# Editing a minibinder against a Marinobacter RES domain protein

The target is a RES domain-containing protein from Marinobacter.

Target sequence: MRIRSYAQNGVFVPSLAFLDRNFEPVRLVTDLVTPYEPETWSRRGFLEAWVPVFPGQGERWVVLYTRSSDLAGQTVIEAGAGKKPKVIPHVTKGEVGLKMVEQD

Starting binder sequence: GLPPPEVRVTPDGEIIATLEAPKKELSLDEIIAKARRLVRDKAARRYPNGNIDVVIIDKNGNLSVMDLKAEEEQQ

Every structure and outcome here is a computed prediction, with no experiment behind it.

## Step 1

Do p.Ile15Thr, p.Tyr47Leu and p.Glu71Leu make this a better binder? No, it is predicted to be about the same. Binder position 15, in the second strand, hydrogen-bonds to target Leu98 backbone to backbone, which threonine does as readily as isoleucine. The new Leu47, in a loop, only grazes target Arg60, and binder position 71, in the second helix, has no lasting contact either way. The starting sequence remains the working design.

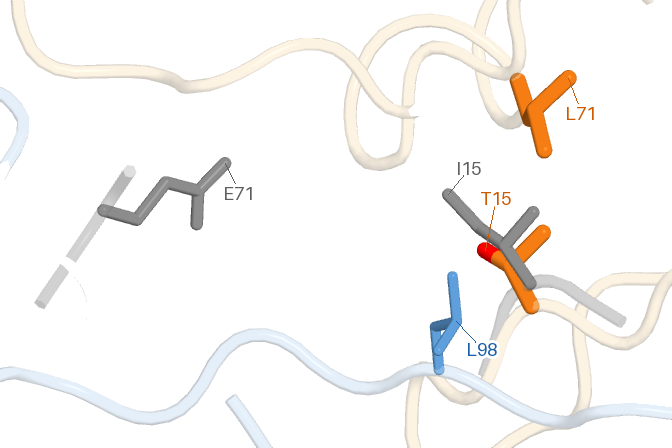
The edits p.Ile15Thr and p.Glu71Leu with target Leu98, showing old side chains in gray, new ones in orange and target residues in blue. Each close-up shows one of several predicted models, with close polar atoms joined by dashes; the text follows the consensus of the predictions, so the two can differ.

## Step 2

What's the verdict on p.Ile56Val with p.Glu72Ser? Neutral: predicted binding hardly changes. In the binder's third strand, Val56 rests against target Leu64, which isoleucine only brushed. In its second helix, Ser72 gives up a faint contact with target Glu102. Neither edit is kept.

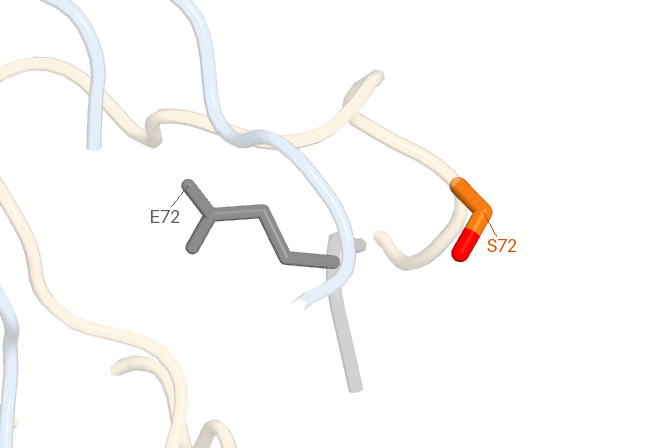
The edit p.Glu72Ser, with the old binder laid onto the new pose and no target residue close enough to draw.

## Step 3

How would p.Glu20Ser, p.Asp53Tyr and p.Val54Ile change the interaction with the target? They likely wouldn't, by this prediction. In the binder's third strand, Tyr53 preserves the backbone hydrogen bonds to target Arg60 and Val62 and still leans on target Trp61, while the larger Ile54 adds target Leu64 to its neighbours. In the second strand, the short Ser20 scarcely reaches target Lys93, where glutamate rested. Gains and losses may cancel, and the working design stands.

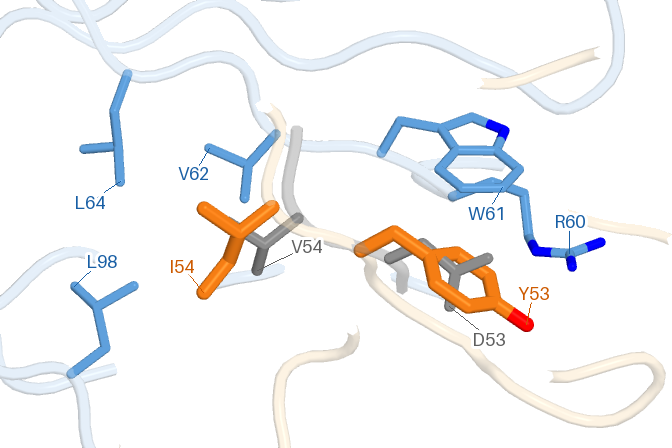
The edits p.Asp53Tyr and p.Val54Ile with target Arg60, Trp61, Val62, Leu64 and Leu98.

## Step 4

Which direction does binding move with p.Glu25Arg and p.Glu72Gln? Nowhere; the prediction stays roughly flat. Binder Glu25, in a loop, hydrogen-bonds to target Ser68, whereas arginine merely skims it. Binder Gln72 loses the slight touch on target Glu102. The loop's hydrogen bond seems dispensable, and the edits are dropped.

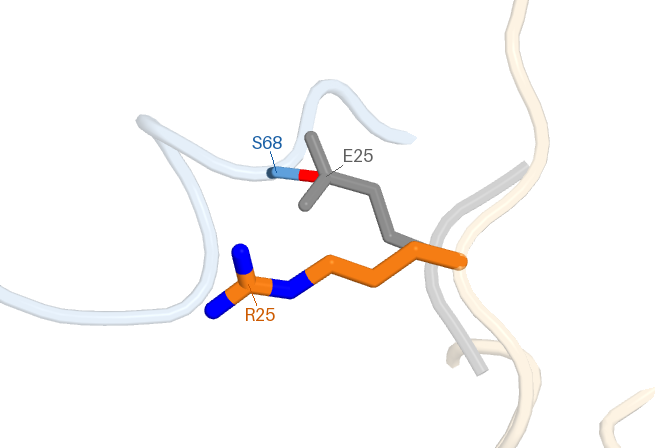
The edit p.Glu25Arg beside target Ser68.

## Step 5

What is your best estimate: do p.Ile15Thr, p.Leu19Ala and p.Ile52Leu strengthen, weaken or preserve binding? They strengthen it, by the computed estimate. In the binder's second strand, Thr15 keeps its backbone bond to target Leu98. Binder Ala19 lets go of target Leu64 but retains target Phe12 and Val96, along with the backbone bond to Gly94.

In the loop before the third strand, binder Leu52 trades target Pro55 for Phe18, an aromatic partner well suited to a nonpolar side chain. This step cannot divide the credit, and all three edits enter the working design.

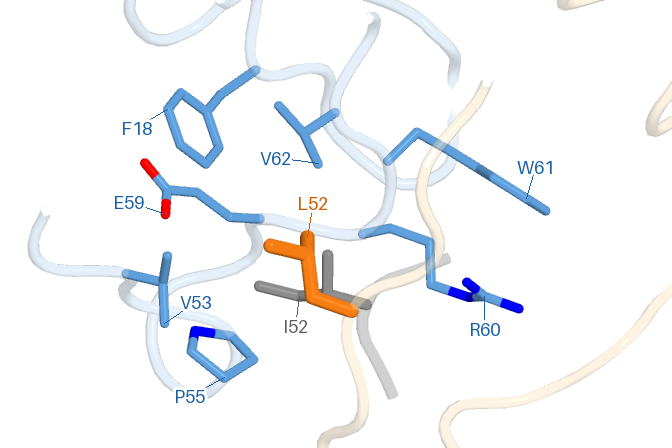
The edit p.Ile52Leu among target Phe18, Val53, Pro55, Glu59, Arg60, Trp61 and Val62.

## Step 6

Do p.Ala21Gln, p.Ile32Val and p.Leu52Phe make this a better binder? No, a worse one, as modelled. Binder Gln21, in the second strand, gains a hydrogen bond to the backbone of target Thr66. However, the shorter Val32 in the first helix no longer reaches target Leu19, and binder Phe52 loses target Phe18, Glu59 and Trp61, perhaps because a rigid ring fits less well than leucine. The salt bridge from binder Asp12 to target Lys99 also goes. No single edit can be blamed, and none is kept.

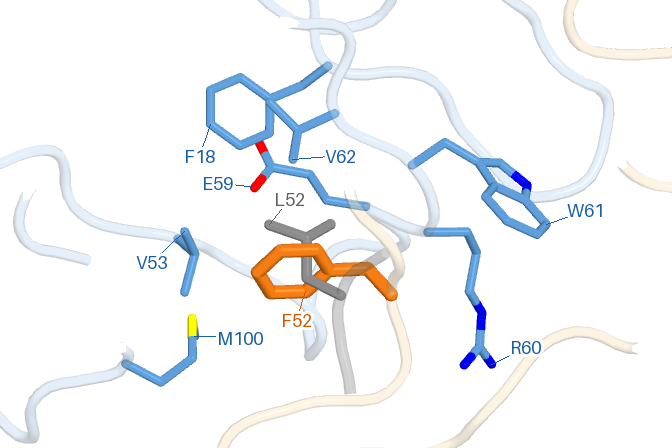
The edit p.Leu52Phe with target residues including Phe18, Val53, Arg60, Trp61 and Val62.

## Step 7

What's the verdict on p.Ala17His, p.Glu20Asp and p.Ala21Gly? Unfavourable, with far weaker predicted binding. All three lie in the binder's second strand, where Ala17 and Ala21 pair with the backbones of target Val96 and Thr92, and Glu20 lies against target Lys93. The edited binder cannot be placed reliably, so its contacts are unknown. Glycine and aspartate are poor strand formers and may unsettle this edge, but that is conjecture. The edits are discarded.

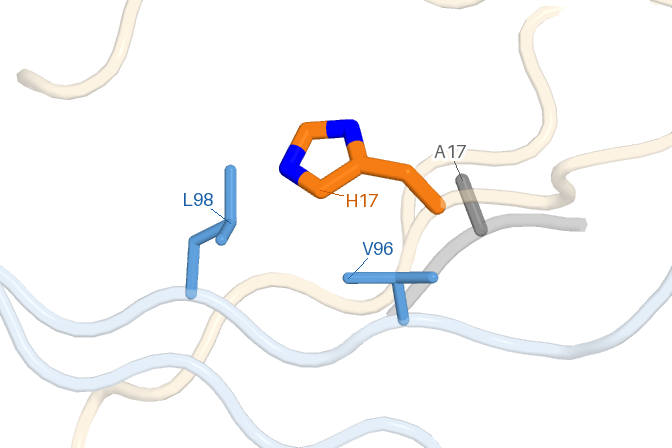
The edit p.Ala17His with target Val96 and Leu98.

## Step 8

How would p.Met66Phe change the interaction with the target? It is predicted to strengthen it. The residue's own contacts do not explain why: Met66, in the binder's fourth strand, touches target Leu98, while phenylalanine has no persistent target partner. Elsewhere, binder Ala19 gains target Leu64, and binder Leu28 and Ile31 gain target Tyr65, though the first helix loses target Val63 and Leu19. The ring may adjust the binder's own core and so reseat that helix. Phe66 joins the working design.

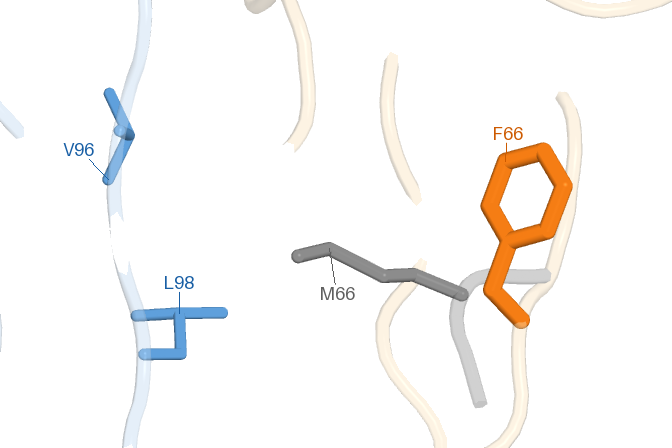
The edit p.Met66Phe with target Val96 and Leu98.

## Step 9

Which direction does binding move with p.Ala19Leu? Downward, in the prediction. Restoring the binder's original leucine keeps the contacts with target Phe12, Leu64 and Gly94 and adds target Val96, while neighbouring binder Thr18 loses target Lys93. Touching more of the target is not always better: the extra bulk may keep the paired strands from settling comfortably. This lone edit shows that alanine is preferred in the present background, and Ala19 stays.

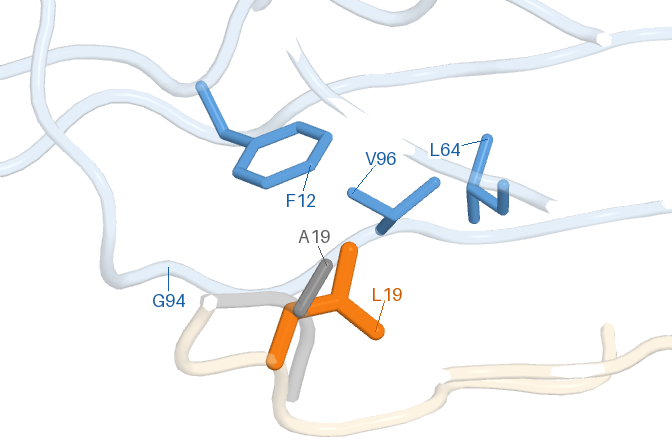
The edit p.Ala19Leu with target Phe12, Leu64, Gly94 and Val96.

## Step 10

Would you estimate that p.Ala21Asp strengthens, weakens or preserves binding? It weakens it greatly, by the computed estimate. Binder Asp21 holds the backbone bond to target Thr92, but its packing shifts from that residue to target Thr66, and binder Ala19 loses target Leu64. These changes look small for so large an effect. Plausibly, a carboxylate must shed water in a space suited to a methyl group, with no salt bridge to repay the cost. Ala21 stays.

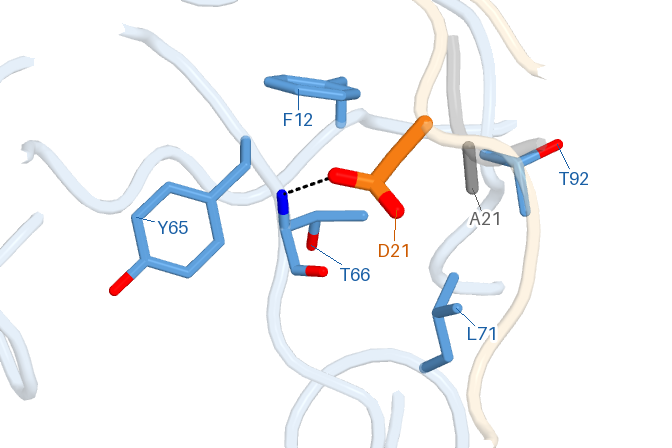
The edit p.Ala21Asp with target Phe12, Tyr65, Thr66, Leu71 and Thr92.

## Step 11

Do p.Val39Asp, p.Leu52Trp and p.Asp53Leu make this a better binder? No, a far worse one is predicted. Val39, in the binder's first helix, sits against target Phe23 and Trp61, and charged aspartate abandons these rings. Binder Trp52 reaches target Pro55 and Met100 but leaves Trp61 and Val62, while binder Leu53 loses the backbone bond to target Arg60. Nonpolar packing and strand pairing suffer together, so the cause may be shared. Nothing is carried forward.

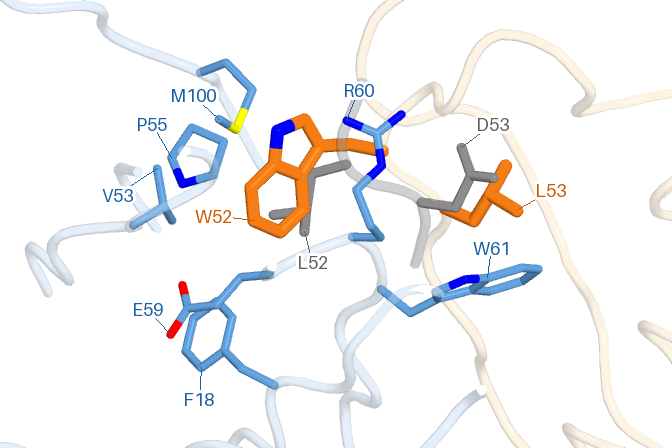
The edits p.Leu52Trp and p.Asp53Leu with target residues including Phe18, Pro55, Arg60, Trp61 and Met100.

## Step 12

What's the verdict on p.Thr15Ile with p.Asp53Asn? Unfavourable, with weaker modelled binding. Binder Ile15 keeps the backbone bond to target Leu98, and binder Asn53 keeps aspartate's contacts with target Arg60, Trp61 and Val62, so the contacts offer no explanation. Losing a negative charge near target Arg60 is a tempting answer, but uncharged tyrosine was tolerated there among the edits of step 3. Both edits are set aside.

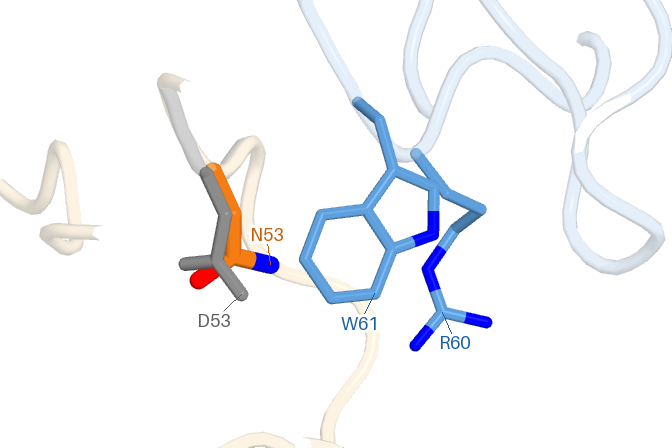
The edit p.Asp53Asn beside target Arg60 and Trp61.

## Step 13

How would p.Ala17Phe, p.Arg46Trp and p.Val55Leu change the interaction? They are expected to leave it much as it is. Binder Phe17 keeps its backbone bond and spreads over target Leu64, Val96 and Leu98, while Leu55, in the third strand, adds target Trp61. Against that, binder loop position 46 exchanges target Phe23 and Trp61 for Arg60, and binder Leu28 loses target Leu28 and Tyr65. The added bulk seems to redistribute packing without improving it, and the working design is unchanged.

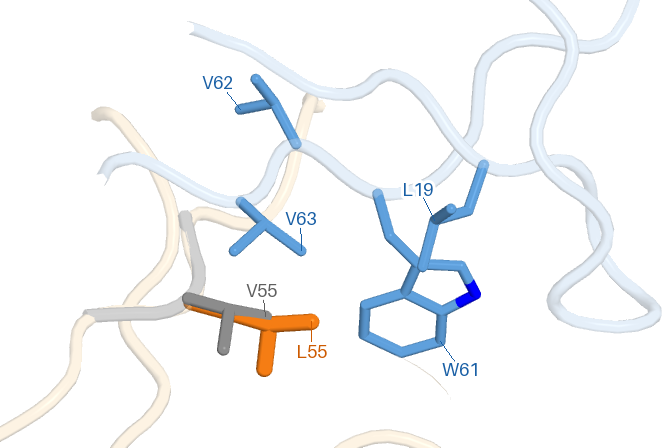
The edit p.Val55Leu with target Leu19, Trp61, Val62 and Val63.

## Step 14

Which direction does binding move with p.Glu14Lys and p.Glu71Leu? Upward, as computed. Glu14, in the binder's second strand, forms a salt bridge with target Arg2 and a hydrogen bond with target Tyr6, yet neither Lys14 nor Leu71 holds on to the target at all. Elsewhere, binder Ile32, Phe66 and Leu68 gain target Leu19, Leu98 and Lys99 respectively, while binder Asp12 and Val54 lose contacts.

Exposed polar bonds compete with water and can be worth little, so releasing them may allow a better fit elsewhere. This pair alone cannot show which edit matters, and both enter the working design.

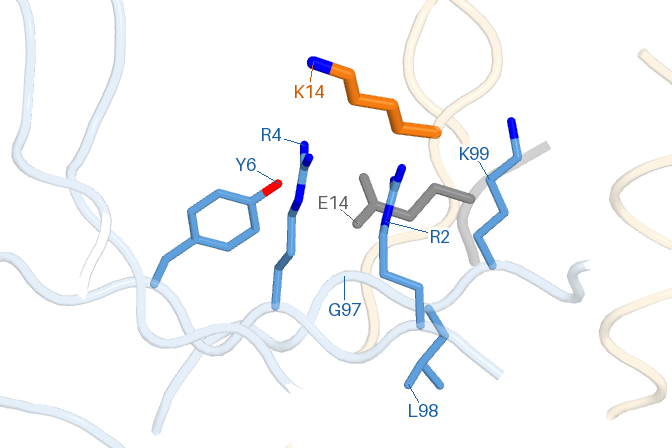
The edit p.Glu14Lys with target Arg2, Arg4, Tyr6, Gly97, Leu98 and Lys99.

## Step 15

What is your best estimate for p.Lys14Glu with p.Pro48Ala: stronger, weaker or preserved binding? Weaker, by the modelled estimate. Binder Glu14 recovers its bonds to target Arg2 and Tyr6, and binder Asp12 bridges to target Lys99. Meanwhile, binder Leu68 slips off target Met1 and Lys99, and binder Leu52 off target Glu59. Position 48, in a binder loop, has no stable target contact either way, although removing proline could loosen that loop. Neither edit is kept.

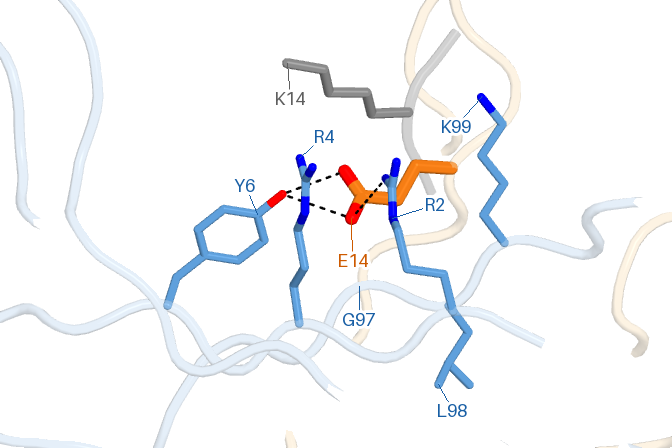
The edit p.Lys14Glu with target Arg2, Arg4, Tyr6, Gly97, Leu98 and Lys99.

## Step 16

What's the verdict on p.Asp41Glu, p.Pro48Ala and p.Val65Ile? Neutral, with predicted binding essentially unchanged. Binder positions 41, in the first helix, and 48 stay clear of lasting target contact, and position 65, in the fourth strand, only brushes target Trp61 before and after. The edits are not kept, but the apparent tolerance of Ala48 points to Glu14 as the trouble in step 15.

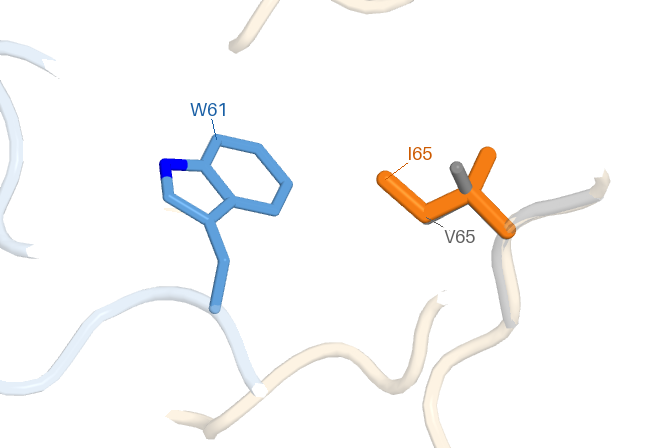
The edit p.Val65Ile beside target Trp61.

## Step 17

How would p.Pro48Ala with p.Asp67Pro change the interaction? The pair is predicted to weaken it. Neither binder loop position engages the target, before or after. However, the residues flanking position 67 lose their grip: binder Phe66 leaves target Leu98, and binder Leu68 leaves target Lys99. Proline restricts the backbone and may misalign these neighbours, making Pro67 the likelier cause given step 16. The working design stands.

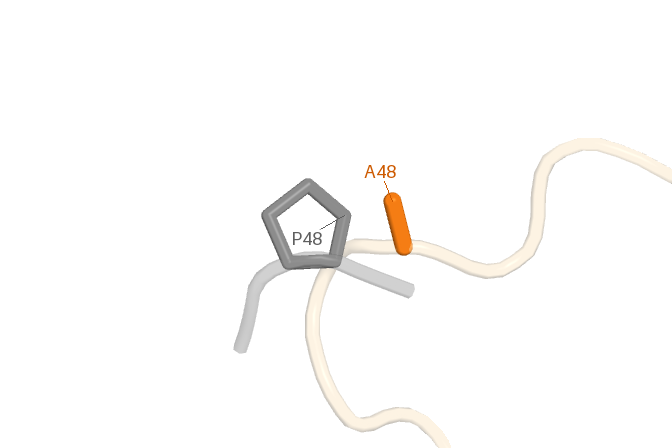
The edit p.Pro48Ala, with no target residue close enough to draw.

## Step 18

Which direction does binding move with p.Lys14Glu and p.Val65Ile? Downward, by this prediction. Binder Glu14 again bonds to target Arg2 and Tyr6, and again binder Leu68 loses target Lys99 and binder Leu52 loses target Glu59. Binder Ile65 only grazes target Trp61 and was tolerated in step 16. Glutamate is therefore the probable liability, perhaps because its bonds favor a position with poorer packing elsewhere. Both edits are dropped.

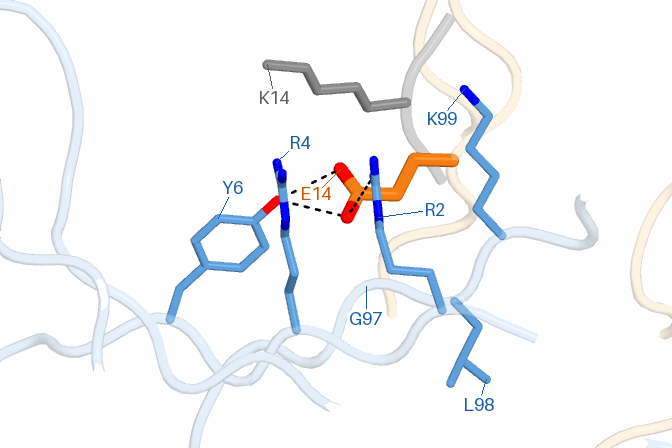
The edit p.Lys14Glu with target Arg2, Arg4, Tyr6, Gly97, Leu98 and Lys99.

## The resulting design

The best design is the one reached in step 14, carrying p.Glu14Lys, p.Ile15Thr, p.Leu19Ala, p.Ile52Leu, p.Met66Phe and p.Glu71Leu. It is predicted to bind far better than the start, with a confidently modelled interface.

Final binder sequence: GLPPPEVRVTPDGKTIATAEAPKKELSLDEIIAKARRLVRDKAARRYPNGNLDVVIIDKNGNLSVFDLKALEEQQ

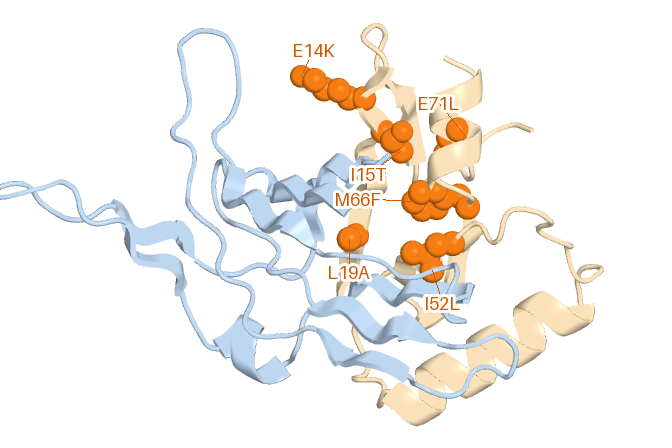
The whole final complex, with the target in pale blue, the binder in pale orange and side chains that differ from the start as orange spheres.

## What does this target want from a binder?

The predictions favor backbone pairing along two target edges. Binder positions 15, 17, 19 and 21 pair with target Leu98, Val96, Gly94 and Thr92, while binder positions 53 and 55 pair with target Arg60, Val62 and Leu64. Alanine is favored over leucine at 19 and strongly over aspartate at 21, whereas 17 appears to have room for phenylalanine.

Around this pairing, they favor medium-sized nonpolar side chains: binder Ile32 against target Leu19 and Pro25, Val39 against target Phe23 and Trp61, Leu52 among target Phe18, Trp61 and Val62, and Leu68 along target Leu98 to Met100. Phenylalanine is preferred to methionine at binder position 66, and lysine apparently to glutamate at 14, both probably for indirect reasons.

The clearest thing to avoid is aspartate at binder position 21. Aspartate at 39, aromatic rings at 52, proline at 67 and poor strand formers at 20 and 21 are also suspect, though each was seen only alongside other edits. An extra salt bridge or a larger side chain does not guarantee better predicted binding, so each is best judged by how the whole interface responds.